A nanobody against an HPt domain-containing protein

The target is an HPt domain-containing protein from unclassified Bacteroidota.

Target sequence: MNSNKYKYINLSYLNEVADGNKDLIIELIEIFKSQIPEFNDLFNSYFASSNWYQIGLVAHKAKSSVAVIGMSKLADDLKILETLSKNSEKIDTYQAYIDNFNESTKHAVSELDDYISKI

Starting nanobody, numbered sequentially along the chain: QVQLVESGGGVVQPGRSLRLSCAASGSVPNIIEMGWYRQAPGKQRELVASITTRKGSPNYADSVKGRFTISRDNSKNTMYLQMNSLKPEDTAVYYCYALRRDDDSYNLEGLERYWGQGTQVTVSS

Structure prediction before any mutation:
Amino acid sequence: MNSNKYKYINLSYLNEVADGNKDLIIELIEIFKSQIPEFNDLFNSYFASSNWYQIGLVAHKAKSSVAVIGMSKLADDLKILETLSKNSEKIDTYQAYIDNFNESTKHAVSELDDYISKI
Amino acid sequence: QVQLVESGGGVVQPGRSLRLSCAASGSVPNIIEMGWYRQAPGKQRELVASITTRKGSPNYADSVKGRFTISRDNSKNTMYLQMNSLKPEDTAVYYCYALRRDDDSYNLEGLERYWGQGTQVTVSS
């Protein structure tokens, strides 16, 4: 969009909540960034141990987290992973979903850092 | 659910000081910001000061900078507003608020502000 200069993120919701408080925006972004390593660790651990249902629970939580910063495409991907993994379906695709999460969130972090530098 | 209890309001002469307190109870984990709004008769509610819970970053309205100081005691989930050099224009009902995210910790769309009942501050000769 539009008013949106970024490919991966859309901060319209965060800006609405923070109502001009830049330090609050930064803290919310830092919370998101701190969650990424936890999600990646859980995805990798559960995949390695064949805990497919647990991948679905992680995907559910990650979906909510990325939706807040407007990563709607990744949120959609995570919804699909959640459904598949809770049903142990198409297991061969899980690694690709997990890799996409890791790559997309790296790009999002770069965009978030750029945003913080300009406010 | 967060419940906020304000204290410290009163009637004082210009140039004097007051200290407001706001104690949070209930679902206090995941409070990410606390602060104060005020509303004078016939005026819109306006932000006075706020503080983030993670870094303790204060934010002040221009009208109170240098006179008011916001602080927080994490161990008691209590926020304070030290109001020095009070002026008649500071007369208002002061409302404590807390911004909290959902207990699930991953749903920032569930951010919600909770409000206290307000405490009256009157600065008058």
């Amino acid at each position: 969009m539009n008013s949106n200069k970024y490919k991966y993120i859309n901060l319209s919701y965060l800006n609405e909540v923070a109502d001009g408080n830049k330090d609050l925006i930064i803290e919310l972004i830092e919370i998101f960034k701190s969650q990424i390593p936890e999600f990646n660790d859980l995805f990798n651990s559960y995949f390695a141990s064949s805990n497919w249902y647990q991948i679905g629970l992680v995907a559910h939580k990650a979906k909510s987290s990325v939706a807040v910063i407007g990563m709607s495409k990744l949120a959609d991907d995570l919804k699909i992973l959640e459904t598949l993994s809770k049903n142990s379906e198409k297991i061969d695709t899980y690694q690709a979903y997990i890799d996409n999460f890791n790559e997309s969130t790296k790009h999002a972090v770069s965009e978030l850092d750029d945003y913080i530098s300009k406010i | 659910q967060v419940q906020l209890v304000e204290s410290g309001g009163g009637v004082v002469q210009p140039g004097r000081s007051l200290r407001l307190s706001c104690a949070a109870s209930g679902s206090v984990p995941n409070i990410i910001e606390m602060g104060w709004y005020r509303q004078a008769p016939g005026k819109q509610r306006e932000l006075v000061a706020s503080i983030t819970t993670r870094k303790g970053s204060p934010n002040y309205a221009d009208s109170v900078k240098g006179r008011f100081t916001i602080s927080r005691d994490n161990s008691k989930n209590t926020m304070y507003l030290q109001m020095n050099s009070l002026k008649p224009e500071d007369t208002a009902v002061y409302y404590c608020y807390a911004l909290r995210r959902d207990d699930d910790s991953y749903n920032l769309e569930g951010l919600e502000r909770y409000w206290g009942q307000g405490t009256q501050v009157t600065v008058s000769s």

All structures and binding outcomes here are computed predictions rather than measurements.

The first round makes I32->A + T52->R, and the pair would seem to leave predicted affinity far lower. In the starting design, the first incumbent, I32 of CDR1 rests on the target's L28, while T52 of CDR2 lies against the target's L24 and E27 and hydrogen bonds to the latter. The variant cannot be placed reliably on the target. Alanine may give up hydrophobic contact and arginine may crowd its site, but their effects cannot be separated. Both are discarded.

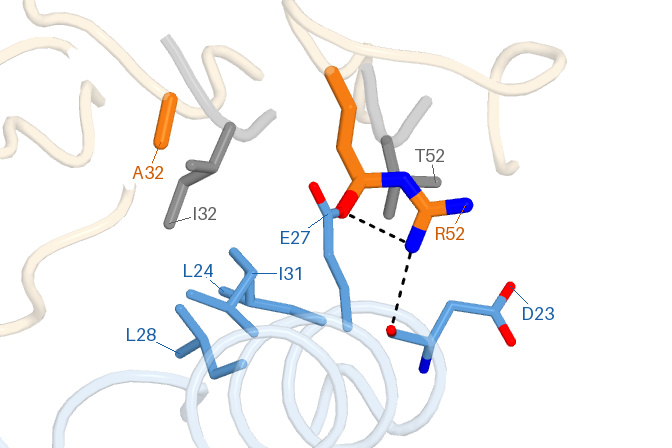
I32->A + T52->R near target D23, L24, E27, L28 and I31, with old side chains gray, new ones orange and target residues blue. The close-ups each come from a single predicted structure, whose polar contacts are dashed; the description keeps to bonds found in a majority of the models.

With R54->S in place, predicted binding falls. In the incumbent, this CDR2 arginine forms a salt bridge with the target's E30. No dependable structure emerges for the variant, but a short, neutral serine presumably cannot replace that charge pairing, and R54 stays.

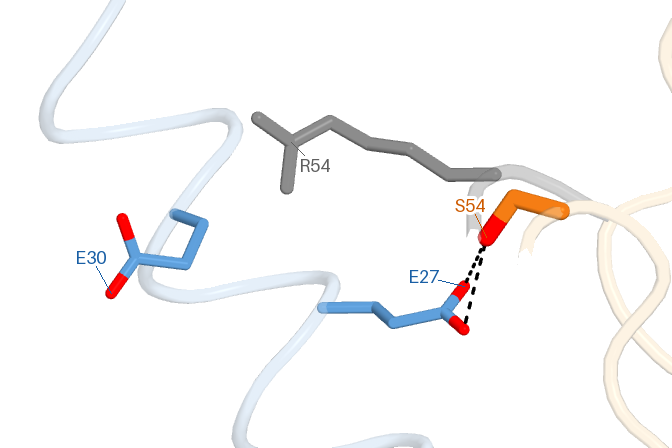
R54->S with target E27 and E30.

Introduced into CDR3, R101->I gives a predicted affinity that is roughly conserved. Isoleucine packs against the target's I31, as arginine does, but the binder shifts. Its S57 gains a hydrogen bond to target D23 and its L108 reaches target I31, while R54 loses its salt bridge and T52 and the K55 backbone lose their hydrogen bonds to target E27. Gains and losses may cancel, and the incumbent stands.

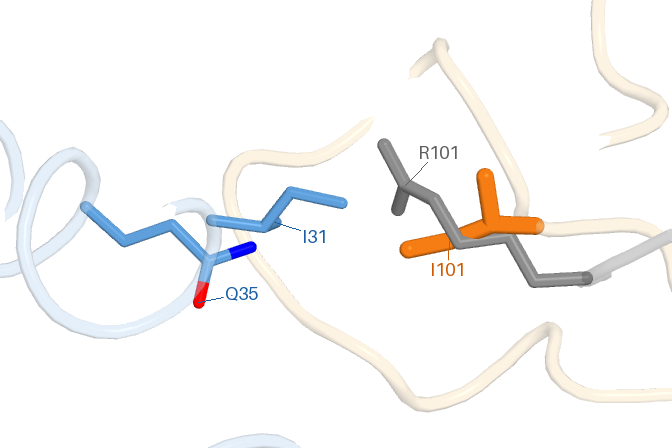
R101->I with target I31 and Q35.

The computed outcome of S50->H for engagement of the target is a loss. The incumbent's S50, in CDR2, only grazes N21 in a target loop. The histidine variant has no trustworthy pose, so the cause is uncertain, though a ring may be too large for the space beside that loop. Serine is retained.

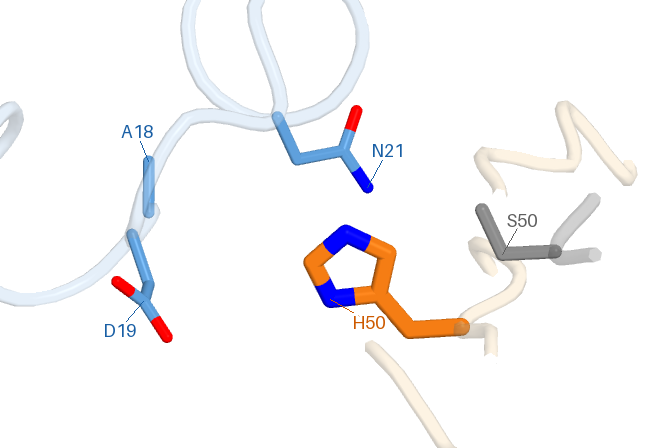
S50->H with target A18, D19 and N21.

It would seem that R113->D leaves modelled affinity lower, and it is set aside. This CDR3 arginine makes only glancing contact with the target's V17, which hardly explains the result, and the variant's placement is uncertain. One possibility is that reversing the charge is unwelcome near an acidic stretch of the target that includes E16 and D19.

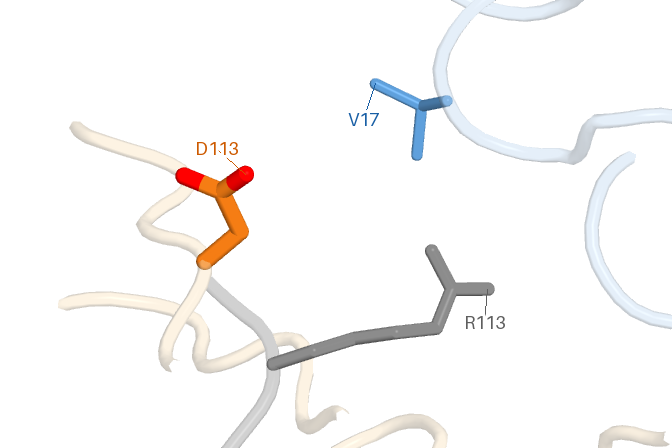
R113->D with target V17.

With T52->N in place, binding is predicted to fall. The incumbent's threonine offers both a hydroxyl for target E27 and a methyl group suited to packing by target L24. Asparagine can hydrogen bond but lacks that compact, branched shape, which may be why no convincing complex results. The substitution is dropped.

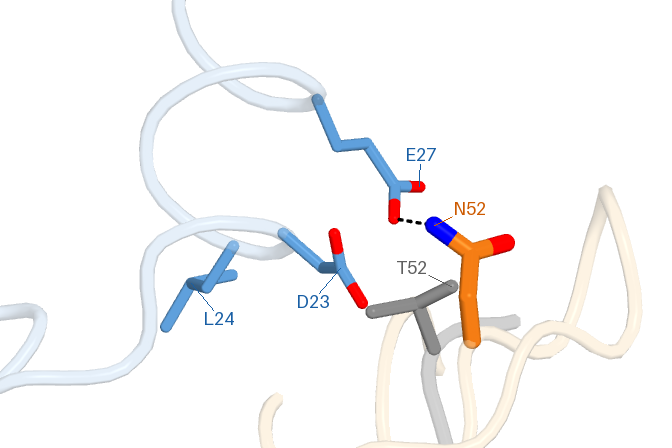
T52->N with target D23, L24 and E27.

Introduced into CDR2, S57->D gives a computed affinity that is compromised. The incumbent's serine sits against the target's D23. Although the variant yields no reliable geometry, a larger, negatively charged side chain would be expected to fit poorly beside that carboxylate. S57 remains.

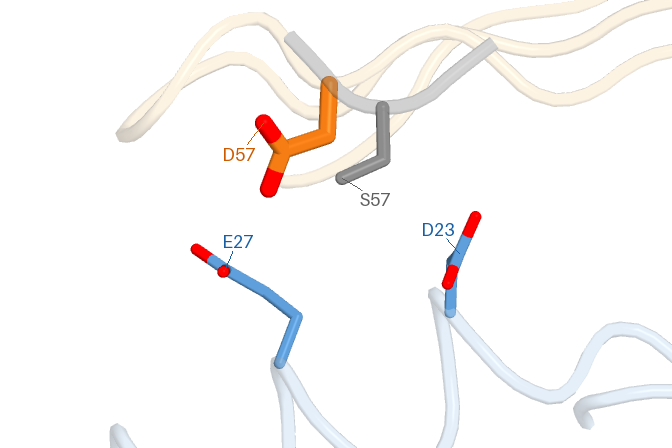
S57->D with target D23 and E27.

For N59->G, the predicted outcome is a loss of engagement. This CDR2 asparagine merely brushes the target's N21, and the variant has no settled pose, so the contacts explain little. Glycine may loosen the local backbone as well as removing a polar group. The incumbent is unchanged.

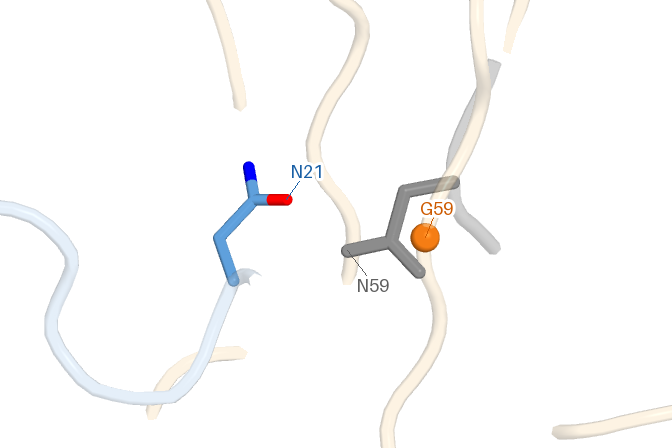
N59->G with target N21.

T52->K would seem to leave predicted affinity much lower, and it is rejected. Lysine might in principle pair with the target's E27, yet no credible complex takes the place of threonine's packing and hydrogen bond. Taken with the asparagine and arginine variants, this suggests a snug site against target L24 and E27, where shape matters more than complementary charge.

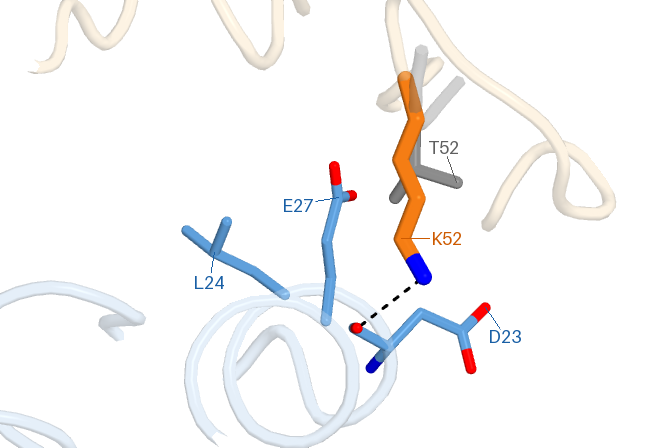
T52->K with target D23, L24 and E27.

With E33->Q in place, predicted binding rises. The CDR1 glutamate hydrogen bonds to the target's N21 and packs against its L24. Glutamine keeps the packing and bonds instead to the backbone of target A18. The amide can donate a hydrogen bond, and it removes a negative charge near target D19, either of which could account for the gain.

The binder also shifts. Its framework Y37 meets target D19, R54 now pairs with target E27, and the S57 backbone bonds to target N21, while I32 leaves target L28 and T52 leaves target E27. This design becomes the incumbent.

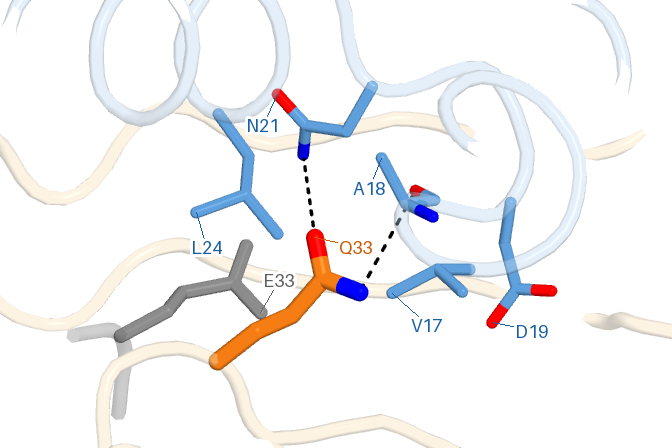
E33->Q with target V17, A18, D19, N21 and L24.

Introduced into the new incumbent, S57->K gives a predicted affinity that is severely compromised. Serine here packs against and hydrogen bonds to target D23, with its backbone bonded to target N21. The lysine variant finds no dependable pose despite the favorable charge. Since aspartate also fares poorly, the position probably needs a small side chain, and serine is kept.

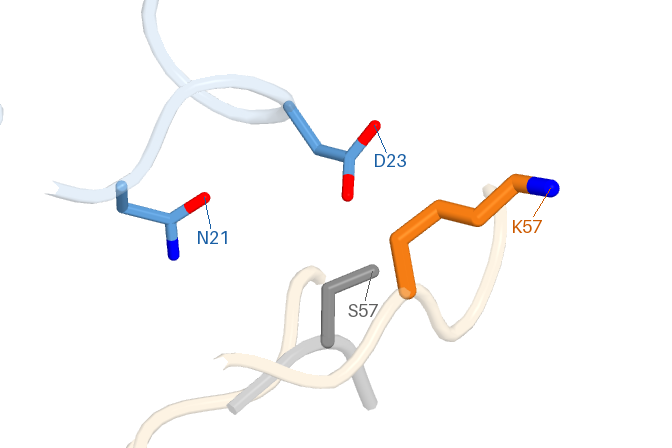
S57->K with target N21 and D23.

The modelled outcome of R54->L is weaker engagement. Leucine cannot make the salt bridge that arginine now forms with the target's E27, and the variant's arrangement is unresolved. Neither a small polar residue nor a hydrophobic one replaces R54, which points to the value of its long, positively charged side chain. It stays.

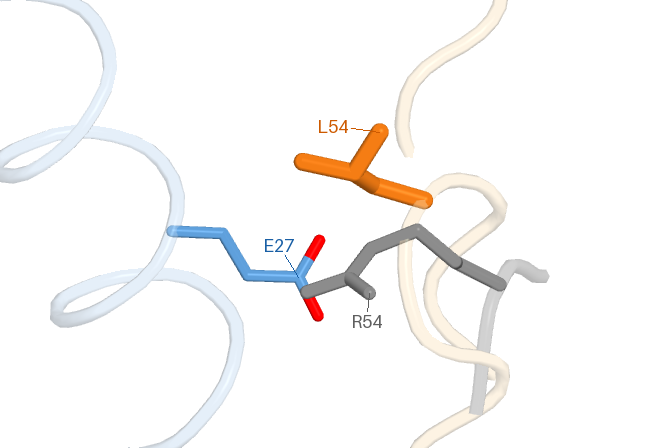
R54->L with target E27.

It would seem that R101->F + Y106->K leaves predicted affinity higher. In CDR3, phenylalanine takes over arginine's packing on the target's I31. Lysine only skims target I31 and Q35, whereas tyrosine packs against Q35, and the binder's Y37 loses its packing on target D19. An aromatic ring plausibly suits the hydrophobic I31, but isoleucine at 101 brought no gain earlier, and neither substitution is tested alone. Both pass into the incumbent.

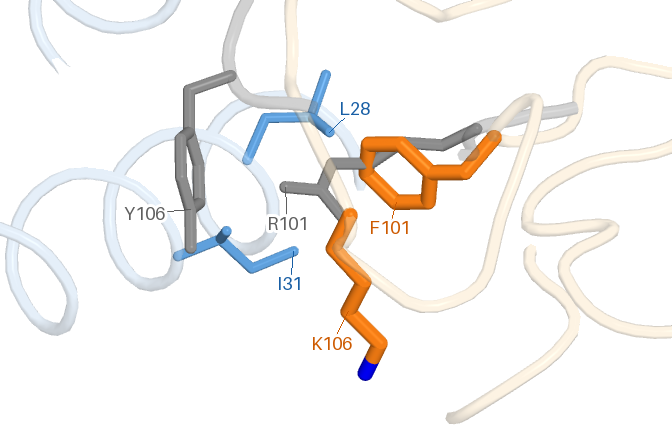
R101->F + Y106->K with target L28 and I31, the old binder laid onto the new pose.

With L108->F in place, computed binding rises. This CDR3 leucine lies against the target's L28, F32 and V68. Phenylalanine keeps those partners and extends to I31, Q35, S64 and S65, suggesting that the broader ring better fills a largely hydrophobic hollow between helices. Elsewhere, the binder's Q33 bonds to target N21 and the A18 backbone, and Y37 returns to target D19, while E109 loses target S64 and L111 loses its packing on target L28. The substitution is carried forward.

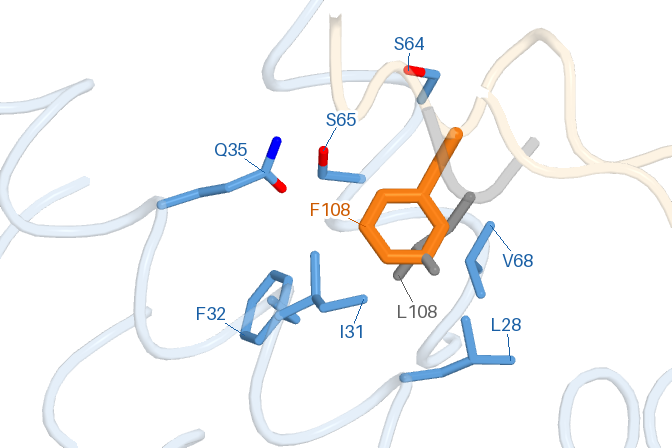
L108->F with target L28, I31, F32, Q35, S64, S65 and V68.

Introduced into CDR1, I32->L gives a predicted affinity that is improved. Both isomers pack against the target's L24. The binder's S105 loses a backbone hydrogen bond to target K61, and its L111 comes off target V17, so the contacts do not explain the gain. Leucine's different branching may simply sit more comfortably, and it is adopted.

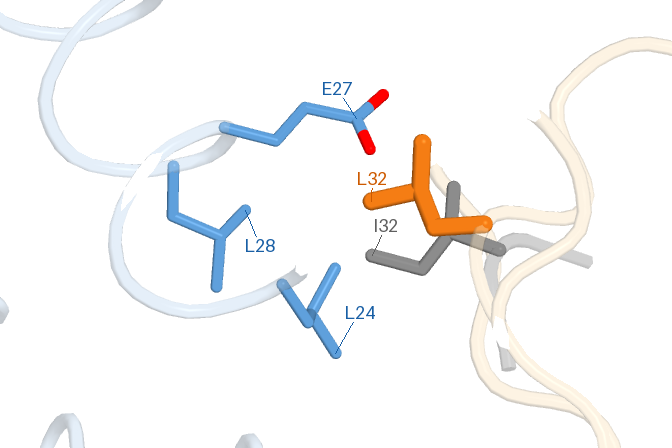
I32->L with target L24, E27 and L28.

The best design overall carries I32->L + E33->Q + R101->F + Y106->K + L108->F. It is predicted to bind far better than the starting nanobody, with a confidently modelled interface.

Final sequence: QVQLVESGGGVVQPGRSLRLSCAASGSVPNILQMGWYRQAPGKQRELVASITTRKGSPNYADSVKGRFTISRDNSKNTMYLQMNSLKPEDTAVYYCYALRFDDDSKNFEGLERYWGQGTQVTVSS

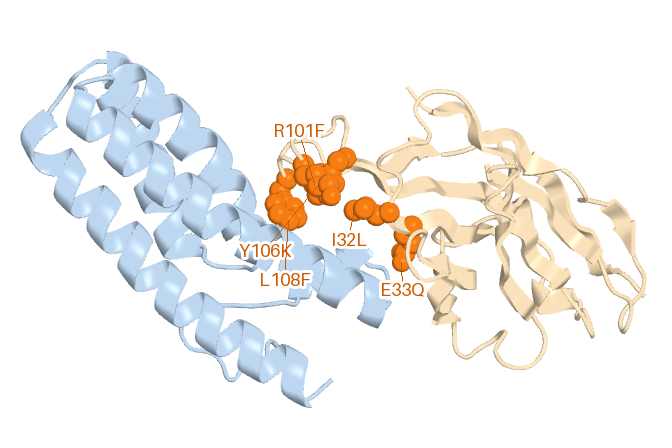
The final complex, with the target pale blue, the binder pale orange and side chains that differ from the start as orange spheres.

For this target, the predictions favor hydrophobic packing on the helices, bordered by closely fitted polar contacts. In the binder, phenylalanine at 108 covers the hollow around target L28, F32 and V68. Phenylalanine at 101, supported only in combination with K106, lies on target L28 and I31, and leucine at 32 rests on target L24.

Along the target's acidic stretch, the predictions favor neutral glutamine over glutamate at binder position 33, small hydroxyl side chains at 50, 52 and 57 beside target N21 and D23, and arginine at 54 for target E27. The binder's N59 and R113 also appear worth keeping, as both engage target D19 in the final model. The changes to avoid are larger side chains at 50, 52 and 57, even when their charge complements the target, added negative charge at 57 or 113, glycine at 59, and loss of the positive charge at 54.